# Side-chain swaps in a minibinder against a NUDIX hydrolase

The target was a NUDIX hydrolase from a Rhodospirillaceae bacterium.

Target sequence: MKIIRAVKSLIVDGQGRYLLQLRDNVPTITFPAYWSLFGGALEGLETPINGIKRELYEELGYRPSLIEEFLSYKYSIKKVNIIDREVTIFSSFIDSYEIEELELMEGQSLAFFTILELQKENNVVPLDLSTVLMHGLSETAPSLFNINYS

Starting binder: MSERDENREQRREALLWVLEVLRDMIAEEFPEEREEIDEIIDRLEEAVEEGPASREEIRELVERLEEIAKSKNPSRNTRRMINAIFQLFIPMFS

In silico complex, binder last:
Amino acid sequence: MKIIRAVKSLIVDGQGRYLLQLRDNVPTITFPAYWSLFGGALEGLETPINGIKRELYEELGYRPSLIEEFLSYKYSIKKVNIIDREVTIFSSFIDSYEIEELELMEGQSLAFFTILELQKENNVVPLDLSTVLMHGLSETAPSLFNINYS
Amino acid sequence: MSERDENREQRREALLWVLEVLRDMIAEEFPEEREEIDEIIDRLEEAVEEGPASREEIRELVERLEEIAKSKNPSRNTRRMINAIFQLFIPMFS
Repeated sequence: MKIIRAVKSLIVDGQGRYLLQLRDNVPTITFPAYWSLFGGALEGLETPINGIKRELYEELGYRPSLIEEFLSYKYSIKKVNIIDREVTIFSSFIDSYEIEELELMEGQSLAFFTILELQKENNVVPLDLSTVLMHGLSETAPSLFNINYS
Repeated sequence: MSERDENREQRREALLWVLEVLRDMIAEEFPEEREEIDEIIDRLEEAVEEGPASREEIRELVERLEEIAKSKNPSRNTRRMINAIFQLFIPMFS
């Protein structure tokens, strides 16, 4: 059984923009040349929180002062042969000083996007786009379940 | 293909992926309602794939999922996914 435990991070700046990476354009990876969230597979027995801290440092040199779990779930998407994936999504706020210290170590480039800009991009990893939308909507739209209405 | 058509295609793809995740989550939590949940998700996927769908039909389908989930005290992740699906469909309404 292939069980992939992964972590990803929503990195949000003071203007409500999301930081994404442009994946390498090579045929050996899924979604080559697509914009995606930062993160990766967990190693050994590390916890999701330690895994995301490791991934953010390795990929960006980024050590967030606060990082919180946003969402976790298990899924399979048979259309693209994704079986038994477990993912934990974190969010962090990044300030202008932290932005200046970023060093992209993986992928082709990085950029900040508003939600509207991301929806106009042709090449955003589908689940990552959905994750950004869920996060952005949870901060601005009323919940259908009356739990977060205010 | 125009930029607007490509944006709609990307949103459709994101919706289809979320609907499959939701299918697995809800059906596992509410096994007694599995057939109804599968039917609702199938109809939502059809609406995404076939192009414009009635706003009223999509609202009714999502409200039906909400009713099933609320009657059983759903997990936080399930509530968030149902909310996300409704919000993602809103721009598709005419």

All structures and changes in binding described here were predicted, not measured.

## Trp17Gln + Asn83Asp

In the binder's first helix, Trp17 lay against target Phe31, Ile77, Val80, Ile82, Pro126 and Leu127. Asn83, in its fourth helix, touched target Ser143 and hydrogen-bonded to the Leu144 backbone.

The predicted consequence was a loss of binding. No reliable complex emerged, so the cause is uncertain. Glutamine may have been too polar for that greasy patch, and aspartate lacks asparagine's side-chain hydrogen-bond donor.

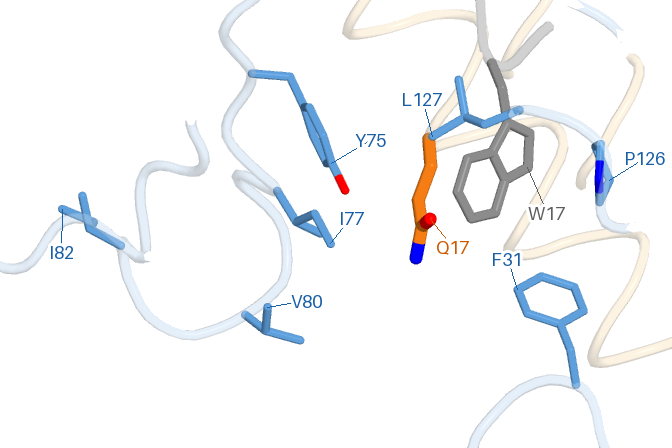
Trp17Gln near target Phe31, Ile77, Pro126 and Leu127, with the old side chain gray, the new one orange and target residues blue. These views use one predicted model apiece and draw its polar contacts as dashes; the text follows the consensus of the predictions, so the two can differ.

## Trp17Met + Arg79Ile

This candidate put methionine on the same hydrophobic patch and replaced fourth-helix Arg79, which leaned on target Phe145.

The swaps left predicted binding about unchanged, and neither was kept. Met17 held only target Ile77, Pro126 and Leu127, while Ile79 reached Phe145 and Ile147. A smaller nonpolar residue seemed tolerable at position 17, though Ile79 may have compensated.

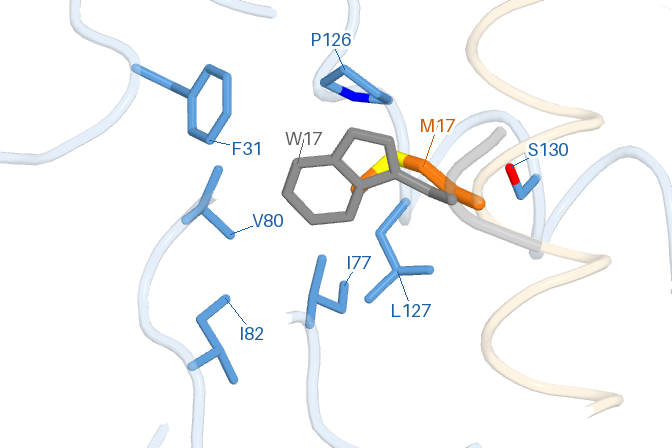
Trp17Met among target Phe31, Ile77, Val80, Ile82, Pro126 and Leu127.

## Val21Ala + Ala69Met

First-helix Val21 nestled against target Tyr73, Tyr75 and Leu127, and third-helix Ala69 touched target Phe145.

The resulting binder was predicted to grip less firmly than the starting design, and its placement was uncertain. Alanine could have left a gap beside the tyrosines, or methionine could have crowded Phe145.

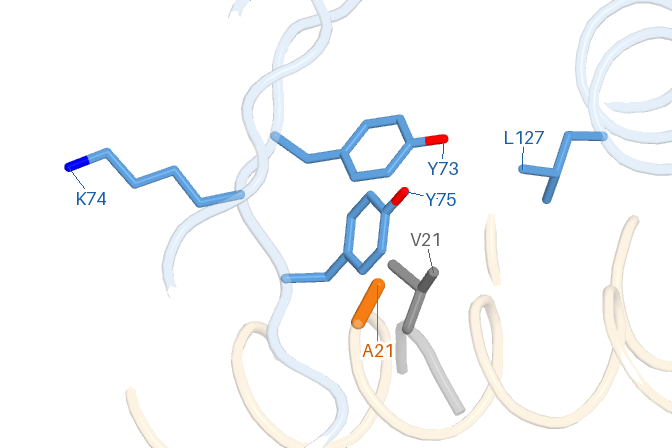
Val21Ala beside target Tyr73, Tyr75 and Leu127.

## Ala14Val + Asn77Tyr

First-helix Ala14 sat against target Pro126, its backbone hydrogen-bonded to Ser130. Fourth-helix Asn77 touched target Leu71 and bonded to the Ser72 backbone.

Introduced into the starting design, the pair produced a large loss in predicted binding, with no dependable binding mode. Both swaps added bulk where the chains were already close, so crowding is plausible.

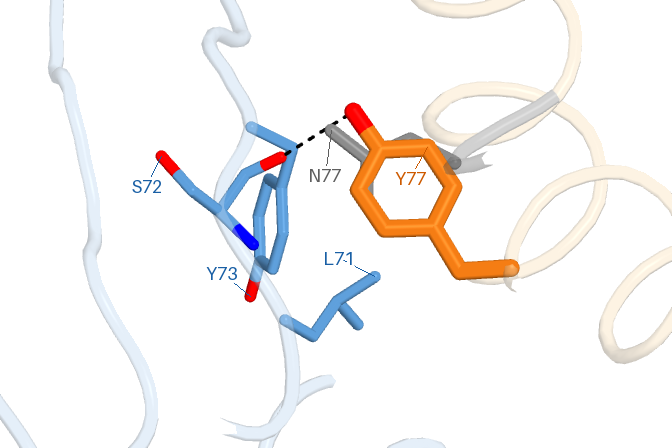
Asn77Tyr next to target Leu71, Ser72 and Tyr73.

## Asp24Gln + Met81Phe

Asp24, in the first helix, only grazed target Ser76. Met81, in the fourth, rested on target Met134.

With these swaps in place, predicted binding rose, making this the best design so far. Gln24 met target Tyr75 and hydrogen-bonded to the Ser76 backbone, while Phe81 spanned Leu71, Tyr73 and Met134. The longer amide and the broad ring probably fitted better, although their contributions could not be separated. The gain came even though binder Glu6 and Asn83 lost hydrogen bonds.

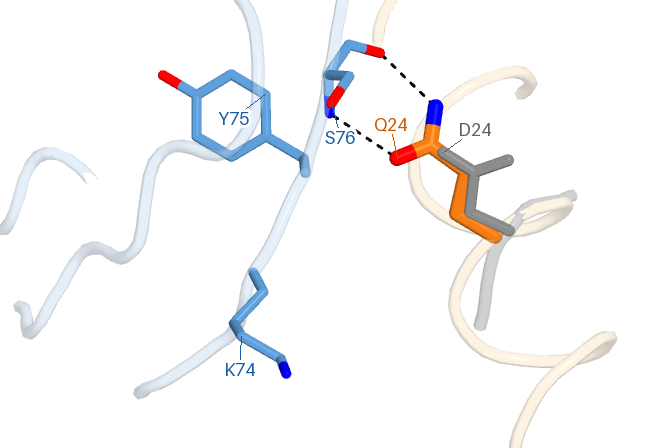
Asp24Gln alongside target Lys74, Tyr75 and Ser76.

## Gln10Tyr + Ser94Phe

First-helix Gln10 hydrogen-bonded to the backbone of target Gln119, Glu121 and Val124, and touched Leu129. Ser94, the binder's last residue, had no lasting target contact.

This candidate was predicted to stick worse than the best design so far. Tyr10 reached target Tyr34 but kept only the Val124 hydrogen bond, Phe94 found no partner, and binder Trp17 lost target Val80. The lost bonds may have mattered, but the contacts did not show which swap was responsible.

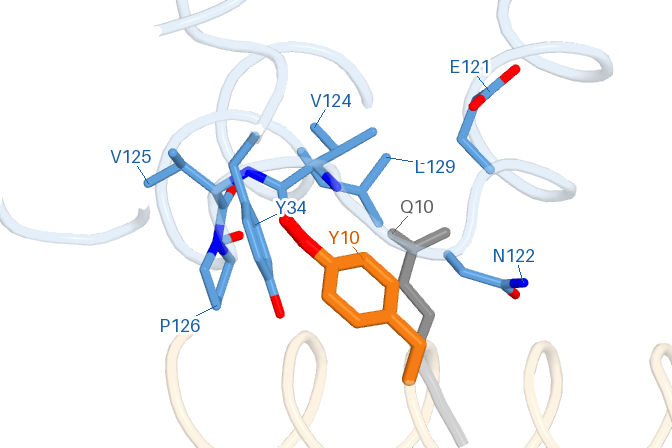
Gln10Tyr near target Tyr34, Glu121, Val124 and Leu129.

## Asn7Leu + Pro91Ala

Asn7, early in the first helix, touched target Lys120. Pro91, late in the fourth, made no consistent contact.

The computed effect was a gain in binding, and both swaps were carried forward. Leu7 stayed on Lys120, Ala91 met target Leu137 and Phe145, and binder Leu88 also picked up Leu137. Leucine may have suited the lysine's hydrocarbon stem, and replacing proline with a small helix-friendly residue may have steadied the helix end.

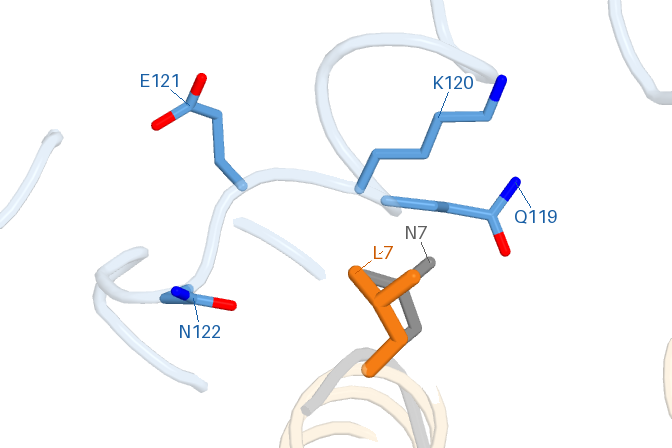
Asn7Leu beside target Gln119, Lys120, Glu121 and Asn122.

## Arg55Val + Leu88Arg

Third-helix Arg55 had no steady partner on the target, whereas fourth-helix Leu88 lay on target Leu133 and Leu137.

The swaps greatly weakened predicted binding, and no convincing complex formed. Putting a charge against those leucines is the likelier cause, though Val55 could have affected the binder's own fold.

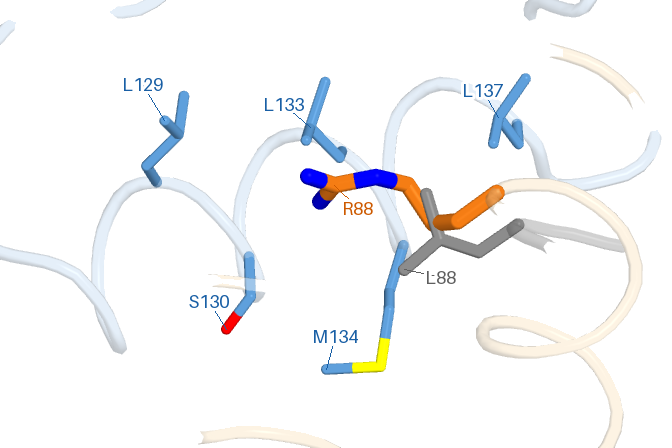
Leu88Arg laid onto the earlier design's pose, near target Leu129, Leu133, Met134 and Leu137.

## Glu6Val + Phe81Gln

First-helix Glu6 just brushed target Asn122, while binder Phe81 covered target Leu71, Tyr73 and Met134.

The pair yielded a binder expected to grip far less firmly than the best design so far, with no trustworthy placement. Since Glu6 did so little, the probable problem was a polar amide replacing a ring on a hydrophobic surface.

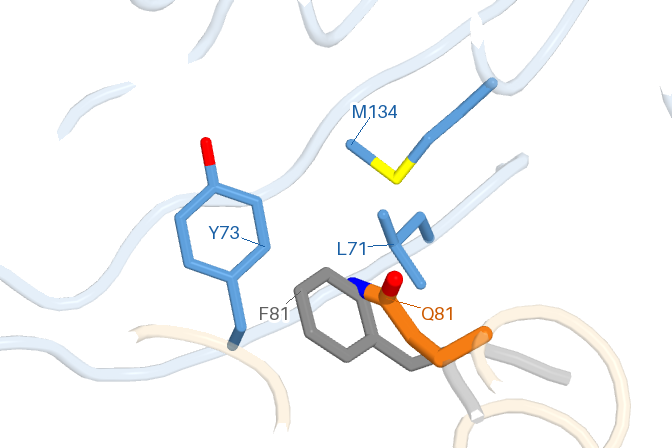
Phe81Gln by target Leu71, Tyr73 and Met134.

## Ile85Leu + Ala91Leu

Both positions were in the fourth helix, where Ile85 skimmed target Met134 and Ala91 touched Leu137 and Phe145.

Added to the best design so far, the swaps produced a loss in modelled binding. The binder shifted, leaving Leu85 without a steady contact and Leu91 against target Gln119. Binder Gln10 lost its bond to Gln119, and Val21 came off target Leu127. One or both leucines may have fitted poorly in the earlier orientation.

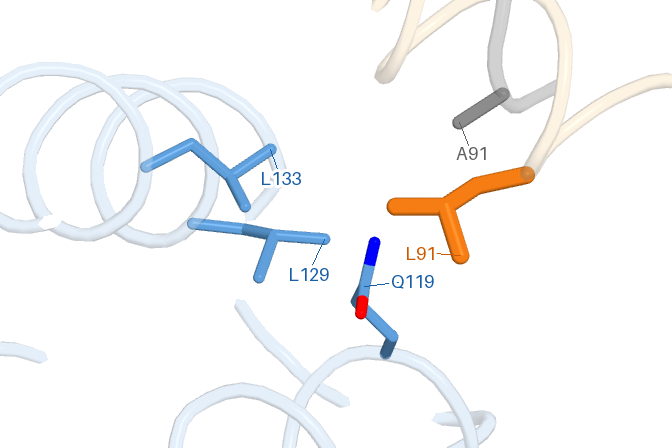
Ala91Leu with the old binder laid onto the new pose, near target Gln119, Leu129 and Leu133.

## Gln10Tyr + Val18Asn

Binder Gln10 was bonded to the backbone of target Gln119, Glu121, Asn123 and Val124. Val18, further along the first helix, touched target Met134.

With this pair in place, predicted binding rose sharply, giving a new best design so far. The binder repositioned, and Asn18 hydrogen-bonded to target Ser130 and the Pro126 backbone. Tyr10 lay against target Tyr34, Glu121, Asn122 and Val124, bonding to the Val124 backbone. Binder Arg11 gained a bond to the Gln119 backbone, and Met25 reached target Tyr73.

Tyr10 had fared worse alongside Phe94, so its value probably depended on context. Asn18 may have anchored an orientation that suited the ring, but neither swap was tested alone.

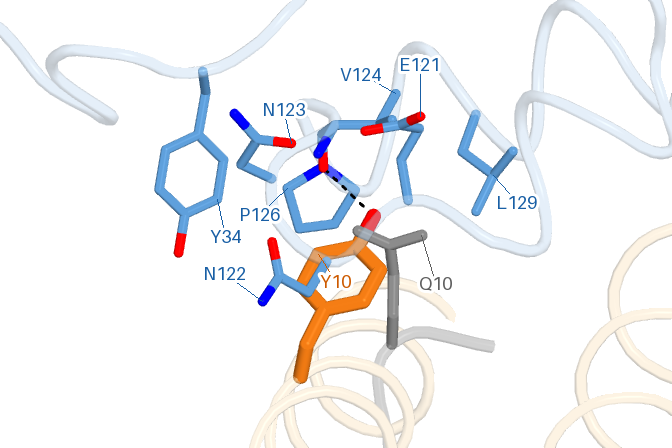
Gln10Tyr among target Tyr34, Glu121, Asn122 and Val124.

## Tyr10Phe + Gln24Glu

In the first helix, Tyr10 hydrogen-bonded to the backbone of target Val124, and Gln24 to that of target Ser76.

This candidate was predicted to hold on less well than the best design so far. Phe10 still lay against target Tyr34, Asn122 and Val124, but Glu24 hardly reached Ser76, and both hydrogen bonds were gone. Each swap removed a donor, the hydroxyl or the amide, which likely explains the loss.

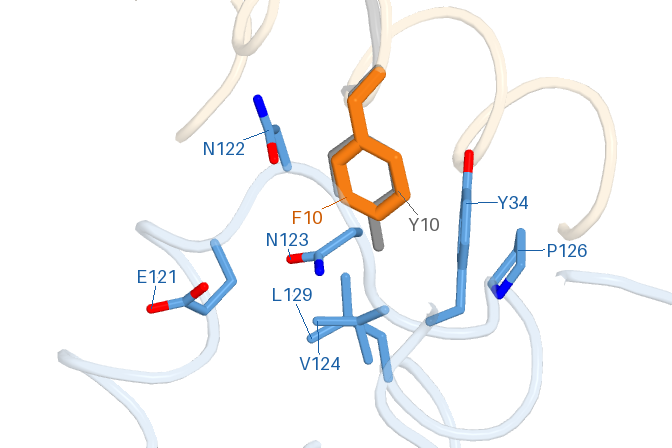
Tyr10Phe near target Tyr34, Asn122, Val124 and Leu129.

## Arg11Asn + Trp17Met

Binder Arg11 bonded to the backbone of target Gln119, and Trp17 still covered the patch around target Phe31, Ile77 and Pro126.

The modelled outcome was no real difference in binding, so the best design so far stayed. Asn11 lost touch with the target, and Met17 kept just Phe31 and Pro126. However, binder Glu13 formed a salt bridge with target Lys79, and Glu20 bonded to the Lys78 backbone, perhaps offsetting the losses.

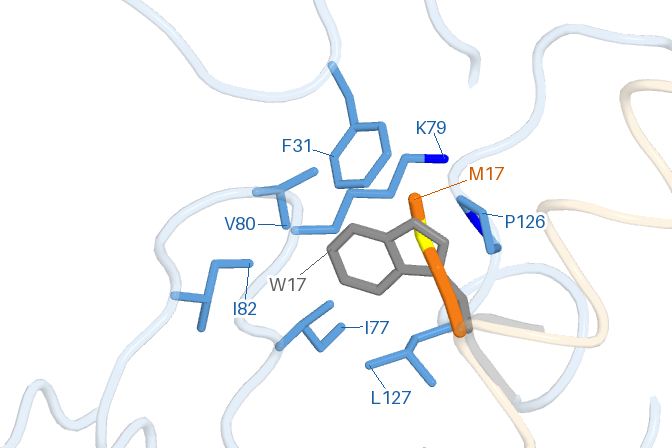
Trp17Met near target Phe31, Ile77, Lys79 and Pro126.

## Phe81Met + Ala84Gly

In the fourth helix, Phe81 now rested on target Met134 and Ala84 on target Leu133.

These swaps weakened predicted binding by a wide margin. Met81 still touched Met134, but Gly84 barely reached the target. Binder Asn18 lost its bond to target Pro126, and Val21 left Leu127. Less hydrophobic bulk and a helix loosened by glycine could both have contributed.

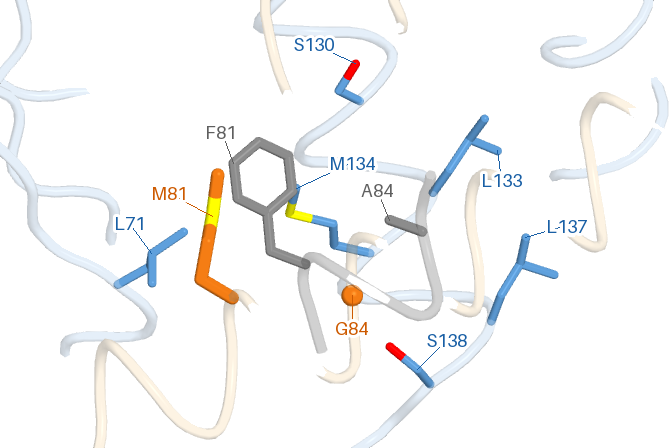
Phe81Met + Ala84Gly facing target Leu71, Leu133, Met134 and Leu137.

## Tyr10Phe + Val21Trp

Binder Tyr10 made its bond to target Val124, and Val21 was tucked against target Tyr73, Tyr75 and Leu127.

The resulting binder was predicted to grip far less firmly, and could not be placed reliably. Phe10 had also appeared in a milder loss, so an oversized tryptophan probably added to the damage. Together with the alanine result, this hinted that position 21 needs a medium-sized residue.

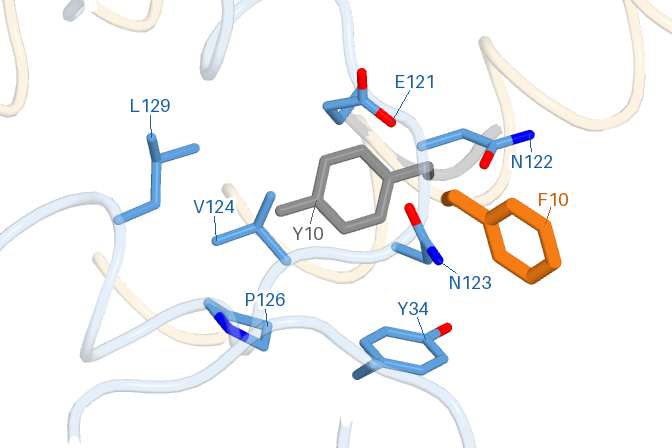
Tyr10Phe laid onto the earlier design's pose, near target Tyr34, Glu121, Asn122 and Val124.

## Arg11Tyr + Asn18Gly

Binder Arg11 bonded to the target Gln119 backbone, and Asn18 to target Ser130 and the Pro126 backbone.

Introduced into the best design so far, the swaps produced a loss in predicted binding. The binder moved, with Tyr11 bonding to target Gln119 and touching Leu133. Gly18 made no such bonds, and binder Tyr10 slipped off target Tyr34 and Asn122. This fitted the idea of Asn18 as an anchor, though Tyr11 could also have driven the shift.

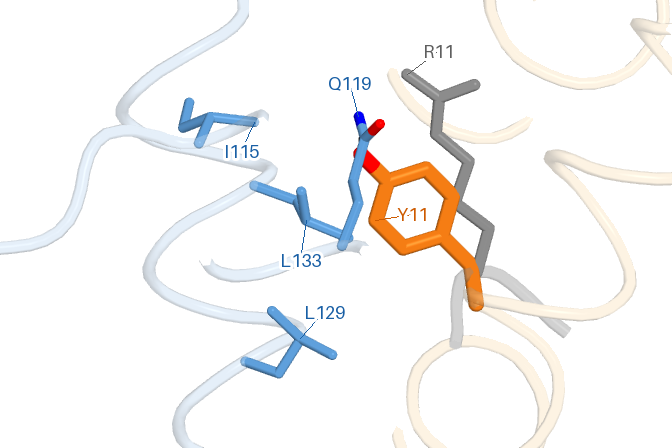
Arg11Tyr with the old binder laid onto the new pose, near target Ile115, Gln119, Leu129 and Leu133.

## The final design

The best design overall carried Asp24Gln + Met81Phe, Asn7Leu + Pro91Ala and Gln10Tyr + Val18Asn. It was predicted to bind far better than the start, with a confidently modelled interface.

Final binder: MSERDELREYRREALLWNLEVLRQMIAEEFPEEREEIDEIIDRLEEAVEEGPASREEIRELVERLEEIAKSKNPSRNTRRFINAIFQLFIAMFS

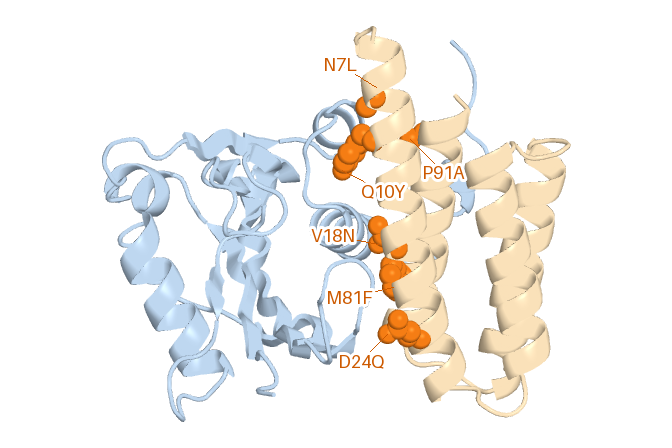
The whole final complex, with the target pale blue, the binder pale orange and side chains that differ from the start as orange spheres.

## What this target wants from a binder

The predictions favored an interface carried by the binder's first and fourth helices, though paired swaps make each position's role an inference.

On the first helix, they favored well-placed hydrogen-bond donors: Asn18 for target Pro126 and Ser130, Gln24 for Ser76, and Tyr10 for Val124 when paired with Asn18. Around these, they favored a small residue at binder position 14, a large nonpolar one at 17 (tryptophan or methionine) and valine at 21. Arg11 appeared replaceable.

On the fourth helix, they favored hydrophobic cover for target Leu129, Leu133 and Met134, supplied by binder Phe81, Ala84 and Leu88. Leu7 and Ala91 helped as a pair, although Ala91 had no steady contact in the final complex.

The predictions argued against polar or charged side chains at binder positions 17, 81 and 88, a much smaller or larger residue at 21, extra bulk at 14, 77 or 91, glycine at 18 or 84, and removing the donors at 10 and 24.